Nanobody design against a VapC family toxin

The target was a type II toxin-antitoxin system VapC family toxin from the TACK group.

Target sequence: MLFDTRYFWAVFTTKNPEQLSKLRSILDESKNAFASTVSLYEIYKLTLSDEDRTVADLRVDSVKKEFTIVDVDPEIAEEGARISHRVKVPMADALIMATARKLRVPCATDDPHFTEVKRVWI

Starting nanobody, numbered sequentially like the target: QVQLVESGGGLVQAGGSLRLSCAASGLTSSILAMGWFRQAPGKEREFVAAINLLGFTAYADSVKGRFTISRDNSKNTQYLQMNSLKPEDTAVYYCAASLDSWPVYERQFPYWGQGTQVTVSS

Computed backbone of the complex, before any changes:
């Protein structure tokens, strides 16, 4: 399963036990947990804006430890461009969807614009 | 009310290992993360490590690669495995619990144990 940036942001920011329990169950059901380097970029950037570099490093380190990180290679870049052309989504979303398509896995997200992949709702 | 009880502290030679345990009891259903802080004589209490219900971890730079935080399946007990101990690790170690999903600041932990002494001799 490929986990969208919104999954990680919910993990890092929720105070709701029911939400965190659901996020846990989605991860436990996944045999292989993937994250895109695009999500690392977004988490780091958002955390720099809201907190500081120390917290940004800690958050990204935790994702790298628990998830298999997938780079944006030329195939993912080209497929992301085709997705962005078809559905008019931001580049980050298109690259994340392209990554899930290359891996042939569903995407854990709450974003209804993720129409080019099978979704596991968070 | 949440109660935290630490155990496993003691005296160890430099290069040695200790495993700290912390058991939580009481109204634990709202606890989303647990962690460890330490306070050396004459210093402010500092963050050591934390783990949330998903198993996401954070470590202070001074302990990365040497300390490992974990928790059991009951989610009411956490452990700190401390390897390659140094004299500068000498401190009172406090177990703490949080209602936040990703706590790293002392103010994010409303619940504290009484502390356990760790002494690392050269």
């Amino acid at each position: 399963m490929l986990f969208d940036t919104r999954y990680f942001w919910a993990v890092f920011t929720t105070k709701n036990p029911e939400q965190l329990s659901k996020l846990r169950s989605i991860l436990d059901e996944s045999k292989n947990a993937f994250a895109s380097t695009v999500s690392l970029y977004e988490i780091y950037k958002l955390t720099l804006s809201d907190e500081d570099r120390t917290v940004a490093d800690l958050r990204v380190d935790s994702v790298k430890k628990e998830f298999t990180i997938v780079d944006v290679d030329p195939e993912i870049a080209e497929e992301g461009a085709r997705i962005s052309h078809r559905v008019k989504v931001p580049m980050a979303d298109a690259l994340i969807m392209a990554t899930a398509r290359k891996l042939r896995v569903p995407c854990a997200t709450d974003d209804p614009h993720f129409t080019e992949v099978k979704r596991v709702w968070i | 009310q949440v109660q935290l009880v630490e155990s496993g502290g003691g005296l160890v030679q430099a290069g040695g290992s200790l495993r700290l345990s912390c058991a939580a009891s009481g109204l634990t259903s709202s606890i989303l993360a647990m962690g460890w802080f330490r306070q050396a004589p004459g210093k402010e209490r500092e963050f050591v490590a934390a783990i949330n219900l998903l198993g996401f971890t954070a470590y202070a730079d001074s302990v990365k690669g040497r300390f490992t935080i974990s928790r059991d399946n009951s989610k009411n007990t956490q452990y700190l495995q401390m390897n390659s101990l140094k004299p500068e690790d000498t401190a009172v170690y406090y177990c703490a619990a949080s209602l936040d999903s990703w706590p790293v600041y002392e103010r994010q932990f409303p619940y504290w144990g009484q502390g356990t002494q760790v002494t690392v001799s050269s």

Every structure and outcome below reflects a computer prediction of the interface, and none was measured in a laboratory.

Design 1. The binder replacements L53Y and W102N sharply decreased predicted affinity relative to the starting design. In CDR2, L53 had rested against target L20, while W102 in CDR3 had packed against target F12, L58, R59 and S62. A small, polar asparagine probably covered that largely nonpolar surface poorly, but no reliable pose emerged to separate the two effects. The starting design remained the current lead.

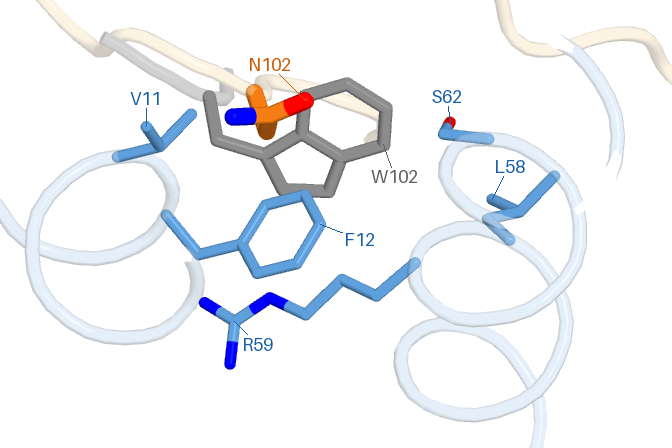
W102N beside target V11, F12, L58, R59 and S62, with the old side chain gray, the new one orange and target residues blue. Each close-up shows one of several predicted models, with close polar atoms joined by dashes; the discussion ignores those that don't recur across predictions.

Design 2. With L99D and S101L in CDR3, predicted affinity fell far below the current lead's. L99 had only grazed target K15, but S101 had hydrogen-bonded to the backbone of target V11 and T14 and packed against T14 and L20. Leucine lacks serine's hydroxyl and needs more room, which may explain why the complex could not be modelled with confidence.

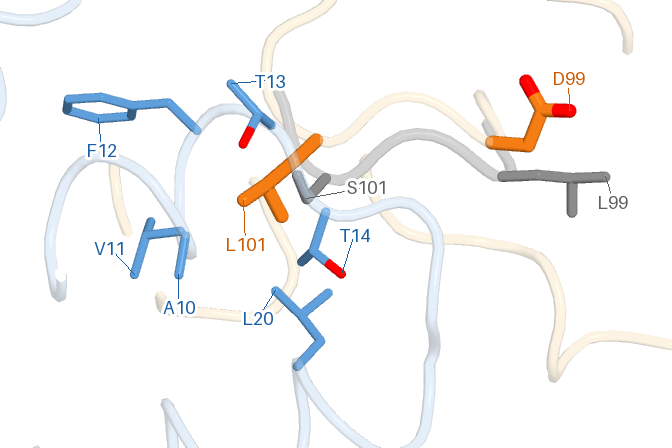
S101L and L99D, with target A10 through T14 and L20.

Design 3. Pairing S101I with W102Y left predicted affinity essentially unchanged. I101 gave up serine's hydrogen bonds and packed against target F12, T13 and L20. Y102 still lay against target F12, L58 and R59, and hydrogen-bonded to the L58 backbone. Binder Y105 gained contact with target D52, while binder L32 and L53 lost packing. Gains apparently balanced losses, and neither replacement was kept.

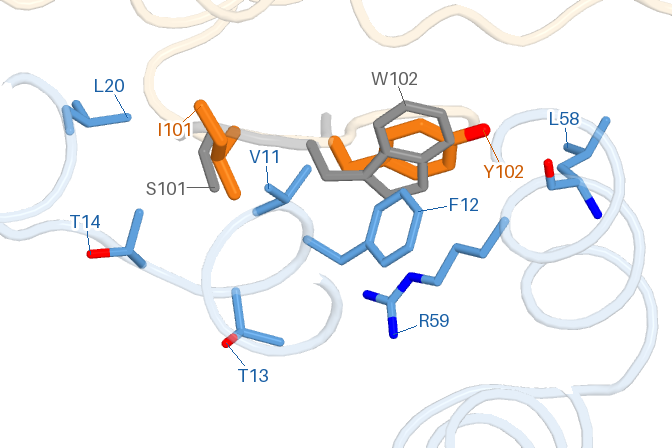
S101I and W102Y, with target V11 through T14, L20, L58 and R59.

Design 4. S30T and S101W brought a large decrease in predicted affinity. S30, in CDR1, had only brushed target P17, whereas S101 had fitted closely against the target backbone. Crowding by tryptophan seemed the likelier cause, although the new pose was too uncertain to show it.

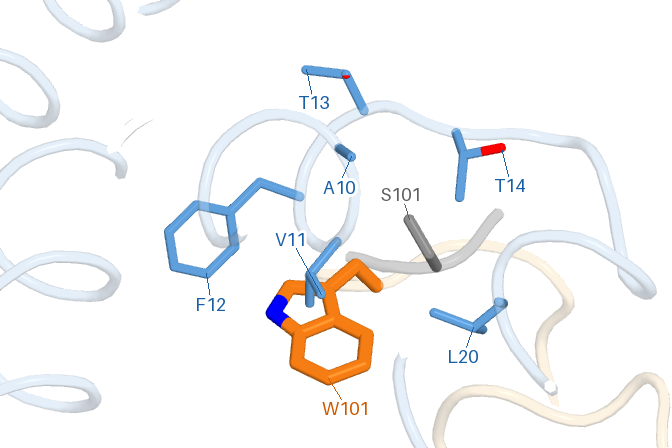
S101W, with target A10 through T14 and L20.

Design 5. Predicted affinity increased with T57S in CDR2 and Q108D in CDR3. T57 had made only glancing contact with target S62 and K65, but S57 hydrogen-bonded to K65, perhaps because losing a methyl group freed its hydroxyl to turn. Position 108 had no stable target contact before or after. Binder F56 also reached target L27, and S101 exchanged its backbone-to-backbone bond with target T14 for a hydrogen bond to the target F12 backbone. Neither replacement was tested alone, and both were carried into the new current lead.

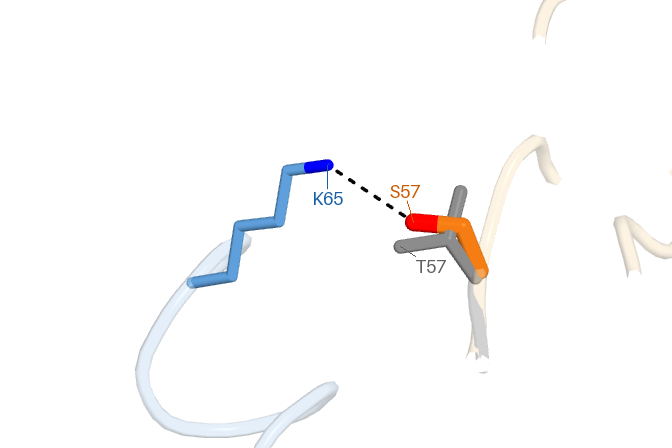
T57S beside target K65.

Design 6. L53S and W102F increased predicted affinity over design 5. S53 merely skimmed target L20 and R24, where leucine had packed on L20. F102 preserved tryptophan's contacts with target F12, L58, R59 and S62, so a smaller aromatic ring apparently sufficed. Binder F56 traded target L27 and E66 for F8 and S62, and Y105 gained packing on target D52. The smaller side chains may have let the loops settle differently. This design became the current lead, retaining both replacements.

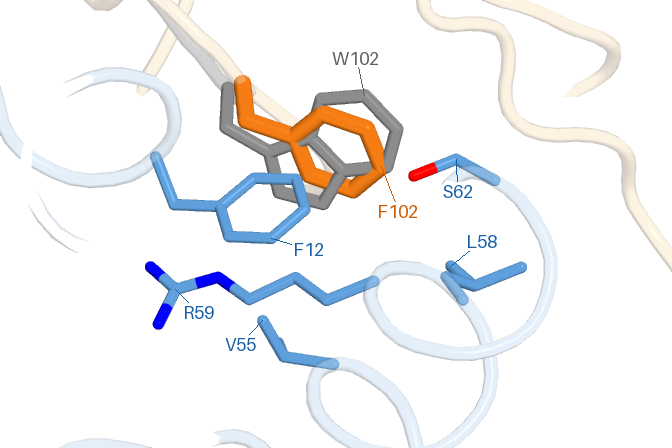
W102F, with target F12, V55, L58, R59 and S62.

Design 7. The CDR1 replacements S29A and L32K decreased predicted affinity steeply. A29 lost only a faint contact with target P17. L32, however, had packed against target K15, P17 and L20, and K32 retained just L20. Binder S101 also lost its hold on target T14. A positive charge probably suited this nonpolar patch poorly, especially beside the target's own K15.

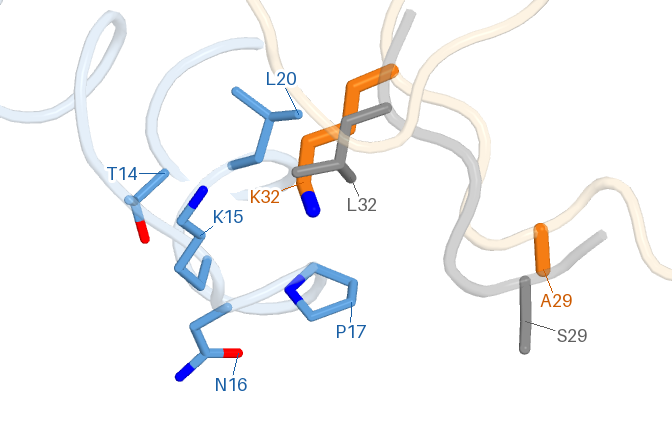
L32K and S29A, with target T14 through P17 and L20.

Design 8. A large decrease in predicted affinity followed D100E and S101I. D100 had formed a salt bridge with target K15, but the longer glutamate found no lasting partner despite having the same charge. I101 packed against target F12 and L20 without serine's hydrogen bonds, and binder L32 and F56 lost some packing. Isoleucine had been tolerated in design 3, so the lost salt bridge may have mattered, though the surrounding sequence also differed.

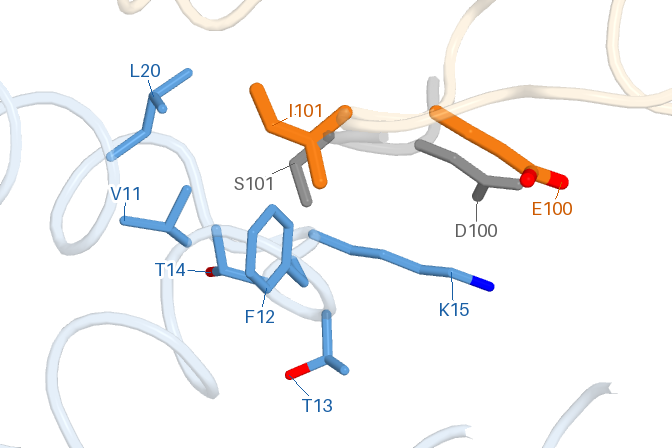
S101I and D100E, with target V11 through K15 and L20.

Design 9. When L54K was combined with L99F, predicted affinity decreased greatly. L54, in CDR2, had nestled among target V11, L20, L23 and R24, while L99 had hardly reached target K15. Lysine would have brought a positive charge into a hydrophobic site bordered by arginine. That was a plausible cause, but no dependable pose was obtained.

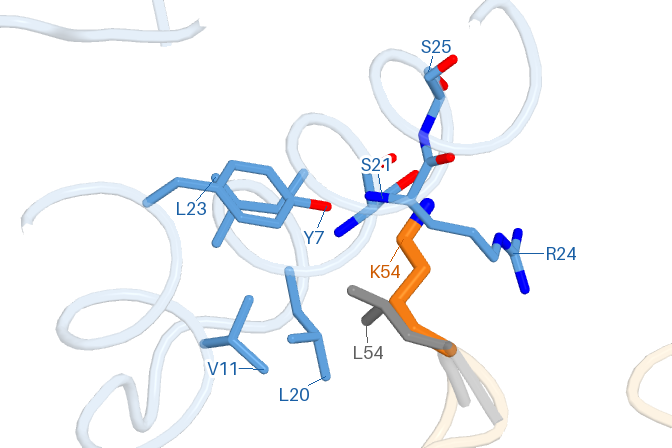
L54K laid onto the earlier design's pose, with target Y7, V11, L20, S21, L23, R24 and S25.

Design 10. D100Q and F102E gave a much lower predicted affinity than the current lead. Neutral glutamine could not reproduce the salt bridge to target K15, and glutamate put a charge where a ring had covered target F12 and L58. Either could have been costly, and the binder's placement became uncertain.

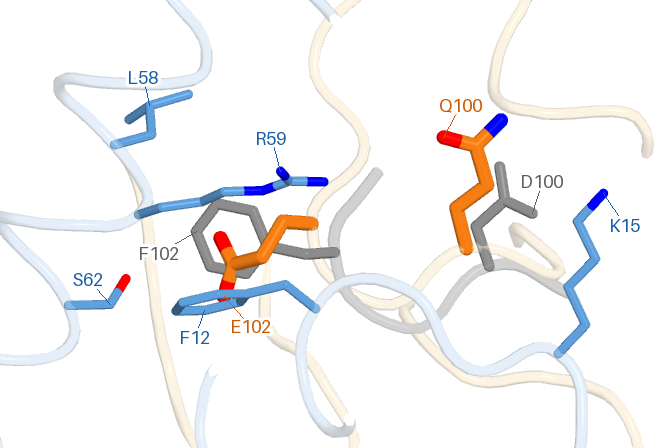
F102E and D100Q, with target F12, K15, L58, R59 and S62.

Design 11. Y59F in CDR2 and Y105F in CDR3, each removing a hydroxyl, decreased predicted affinity. Binder position 59 stayed in light contact with target L58 and K65. F105 still packed against target V55 but lost both the hydrogen bond and the packing that tyrosine had made with target D52. This suggested that the Y105 hydroxyl was the useful one.

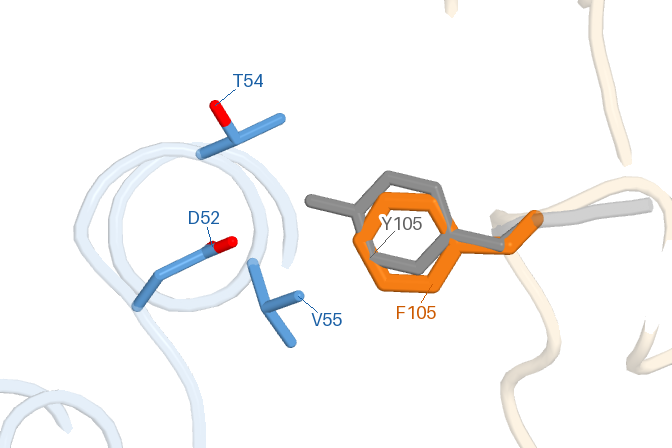
Y105F, with target D52, T54 and V55.

Design 12. Predicted affinity decreased sharply with S101L and Y105I. Serine had hydrogen-bonded to the backbone of target V11, F12 and T14, and tyrosine to target D52. Both new side chains were purely hydrocarbon and could not make such bonds, which may explain the absence of a credible pose.

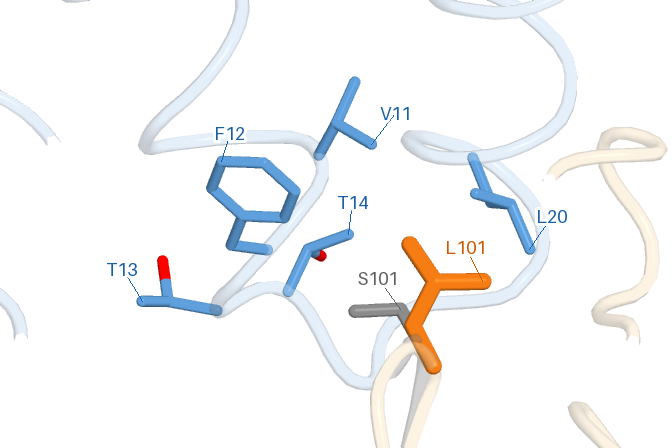
S101L, with target V11 through T14 and L20.

Design 13. The pair L32A and F56Y caused a large decrease in predicted affinity. Alanine lost target K15 and P17 and scarcely reached L20. Y56 kept target V11, F12, S62 and F67 but lost F8, perhaps because its hydroxyl fitted poorly among nonpolar residues. As in design 7, binder S101 let go of target T14, hinting that L32 helped to brace that part of the interface.

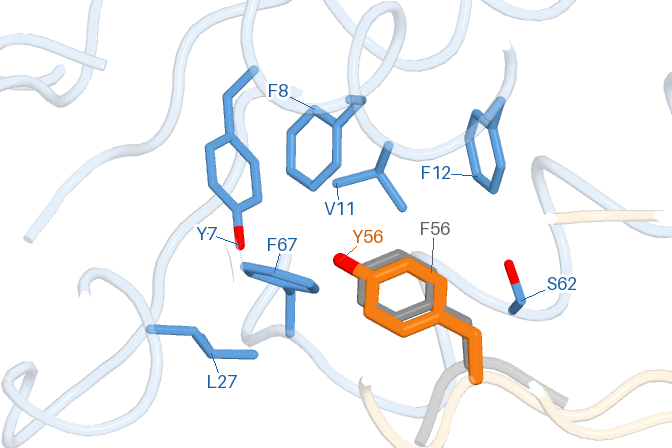
F56Y, with target Y7, F8, V11, F12, L27, S62 and F67.

Design 14. S101L, now paired with F109Y, decreased predicted affinity by a wide margin. F109, in CDR3, had made no consistent target contact, so the loss of serine's hydrogen bonds and fit was the more likely cause. Leucine at 101 had now left the pose unresolved alongside three different partner replacements.

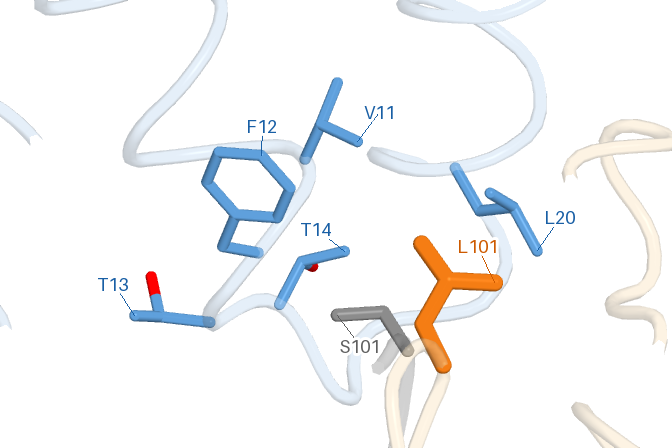
S101L near target V11, F12, T13, T14 and L20.

Design 15. With D100V and F102A, predicted affinity dropped far below the current lead's. Valine packed against target K15 but could not pair with its charge. Alanine retained target F12 while losing L58, R59 and S62. Binder S101, between the two, lost its hydrogen bonds to target F12 and T14, and F56 lost target F8. These CDR3 neighbors therefore seemed to support one another.

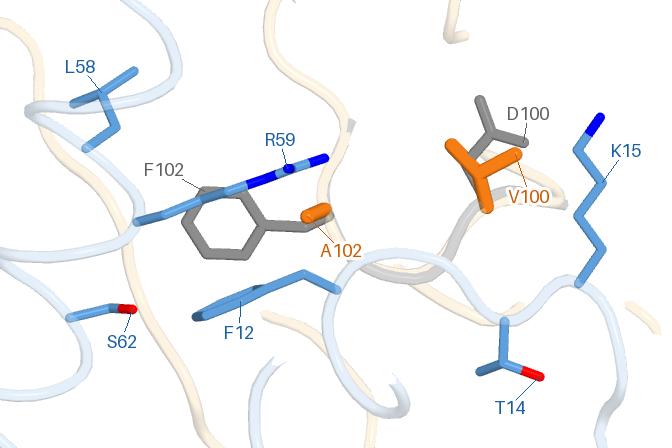
F102A and D100V, with target F12, T14, K15, L58, R59 and S62.

Design 16. L32T and N52D greatly decreased predicted affinity. Threonine offered less nonpolar surface to target K15, P17 and L20 than leucine had. The CDR2 replacement added a charge where binder N52 had lightly touched hydrophobic target V11. Without a trustworthy pose, their effects could not be told apart.

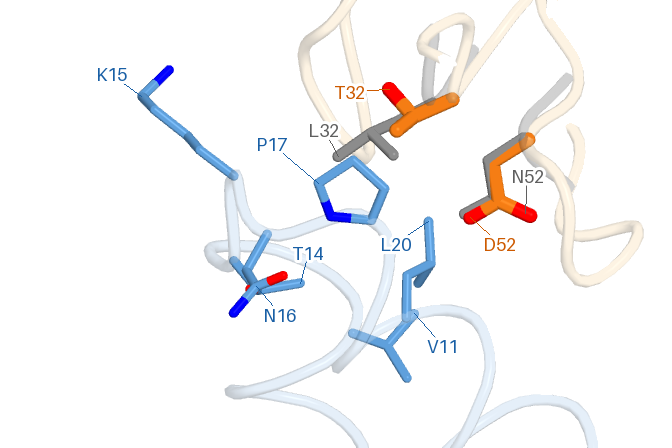
L32T and N52D, with target V11, T14 through P17 and L20.

Design 17. A steep decrease in predicted affinity accompanied L54M and S101Y. Methionine preserved the hydrophobic character of the residue facing target V11, L20 and L23, whereas tyrosine put a large ring where serine had met the target backbone. The tyrosine was thus the stronger suspect, though the modelled complex was too uncertain to confirm this.

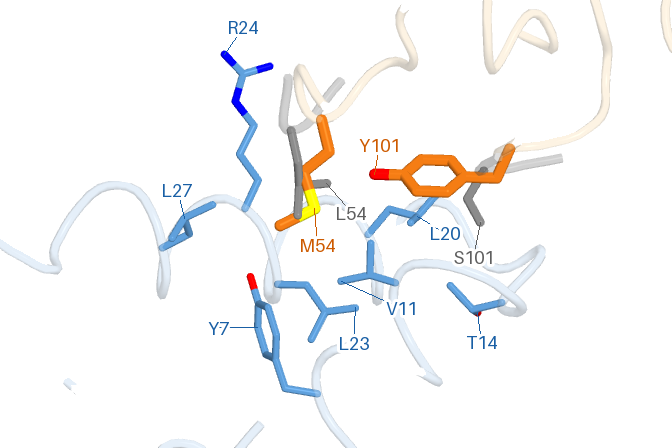
L54M and S101Y, with target Y7, V11, T14, L20, L23, R24 and L27.

Design 18. S30H and L54I made little difference to predicted affinity. H30 packed against target P17, which serine had only brushed. I54 kept target V11, L20 and R24 but no longer reached L23. A small gain may have offset a small loss, and neither replacement was kept.

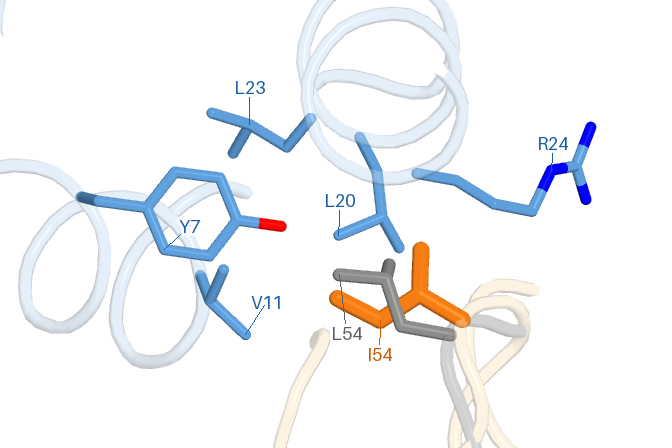
L54I, with target Y7, V11, L20, L23 and R24.

Design 6 was the best overall, carrying L53S, T57S, W102F and Q108D. Its interface was modelled confidently, and its predicted affinity was far higher than the starting design's.

Final sequence: QVQLVESGGGLVQAGGSLRLSCAASGLTSSILAMGWFRQAPGKEREFVAAINSLGFSAYADSVKGRFTISRDNSKNTQYLQMNSLKPEDTAVYYCAASLDSFPVYERDFPYWGQGTQVTVSS

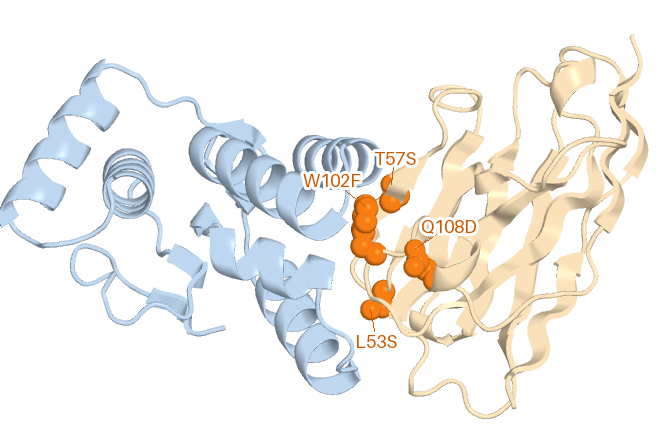
The whole final complex, with the target pale blue, the binder pale orange and side chains that differ from the start as orange spheres.

For this target, the predictions favored a hydrophobic core, although paired replacements made each position's role an inference. Binder L32 covered target K15, P17 and L20, and leucine or isoleucine at 54 fitted against target V11 and L20. F56 lay against target F8, V11, F12 and F67. Position 102 called for an aromatic ring over target F12, L58 and R59, with phenylalanine in the best design, while V104 covered target V55 and L58.

Around that core, the predictions favored well-placed polar groups: binder D100 with target K15, S101 with the backbone of target V11, F12 and T14, S57 with target K65, and Y105 with target D52. Framework K64 added a salt bridge to target D61. The changes to avoid were charges at 32, 54 or 102, small side chains at 32 or 102, and loss of the aspartate at 100 or the hydroxyl at 105. At 101, leucine and aromatic rings always accompanied large predicted losses, and isoleucine was tolerated only alongside Y102 in the starting sequence.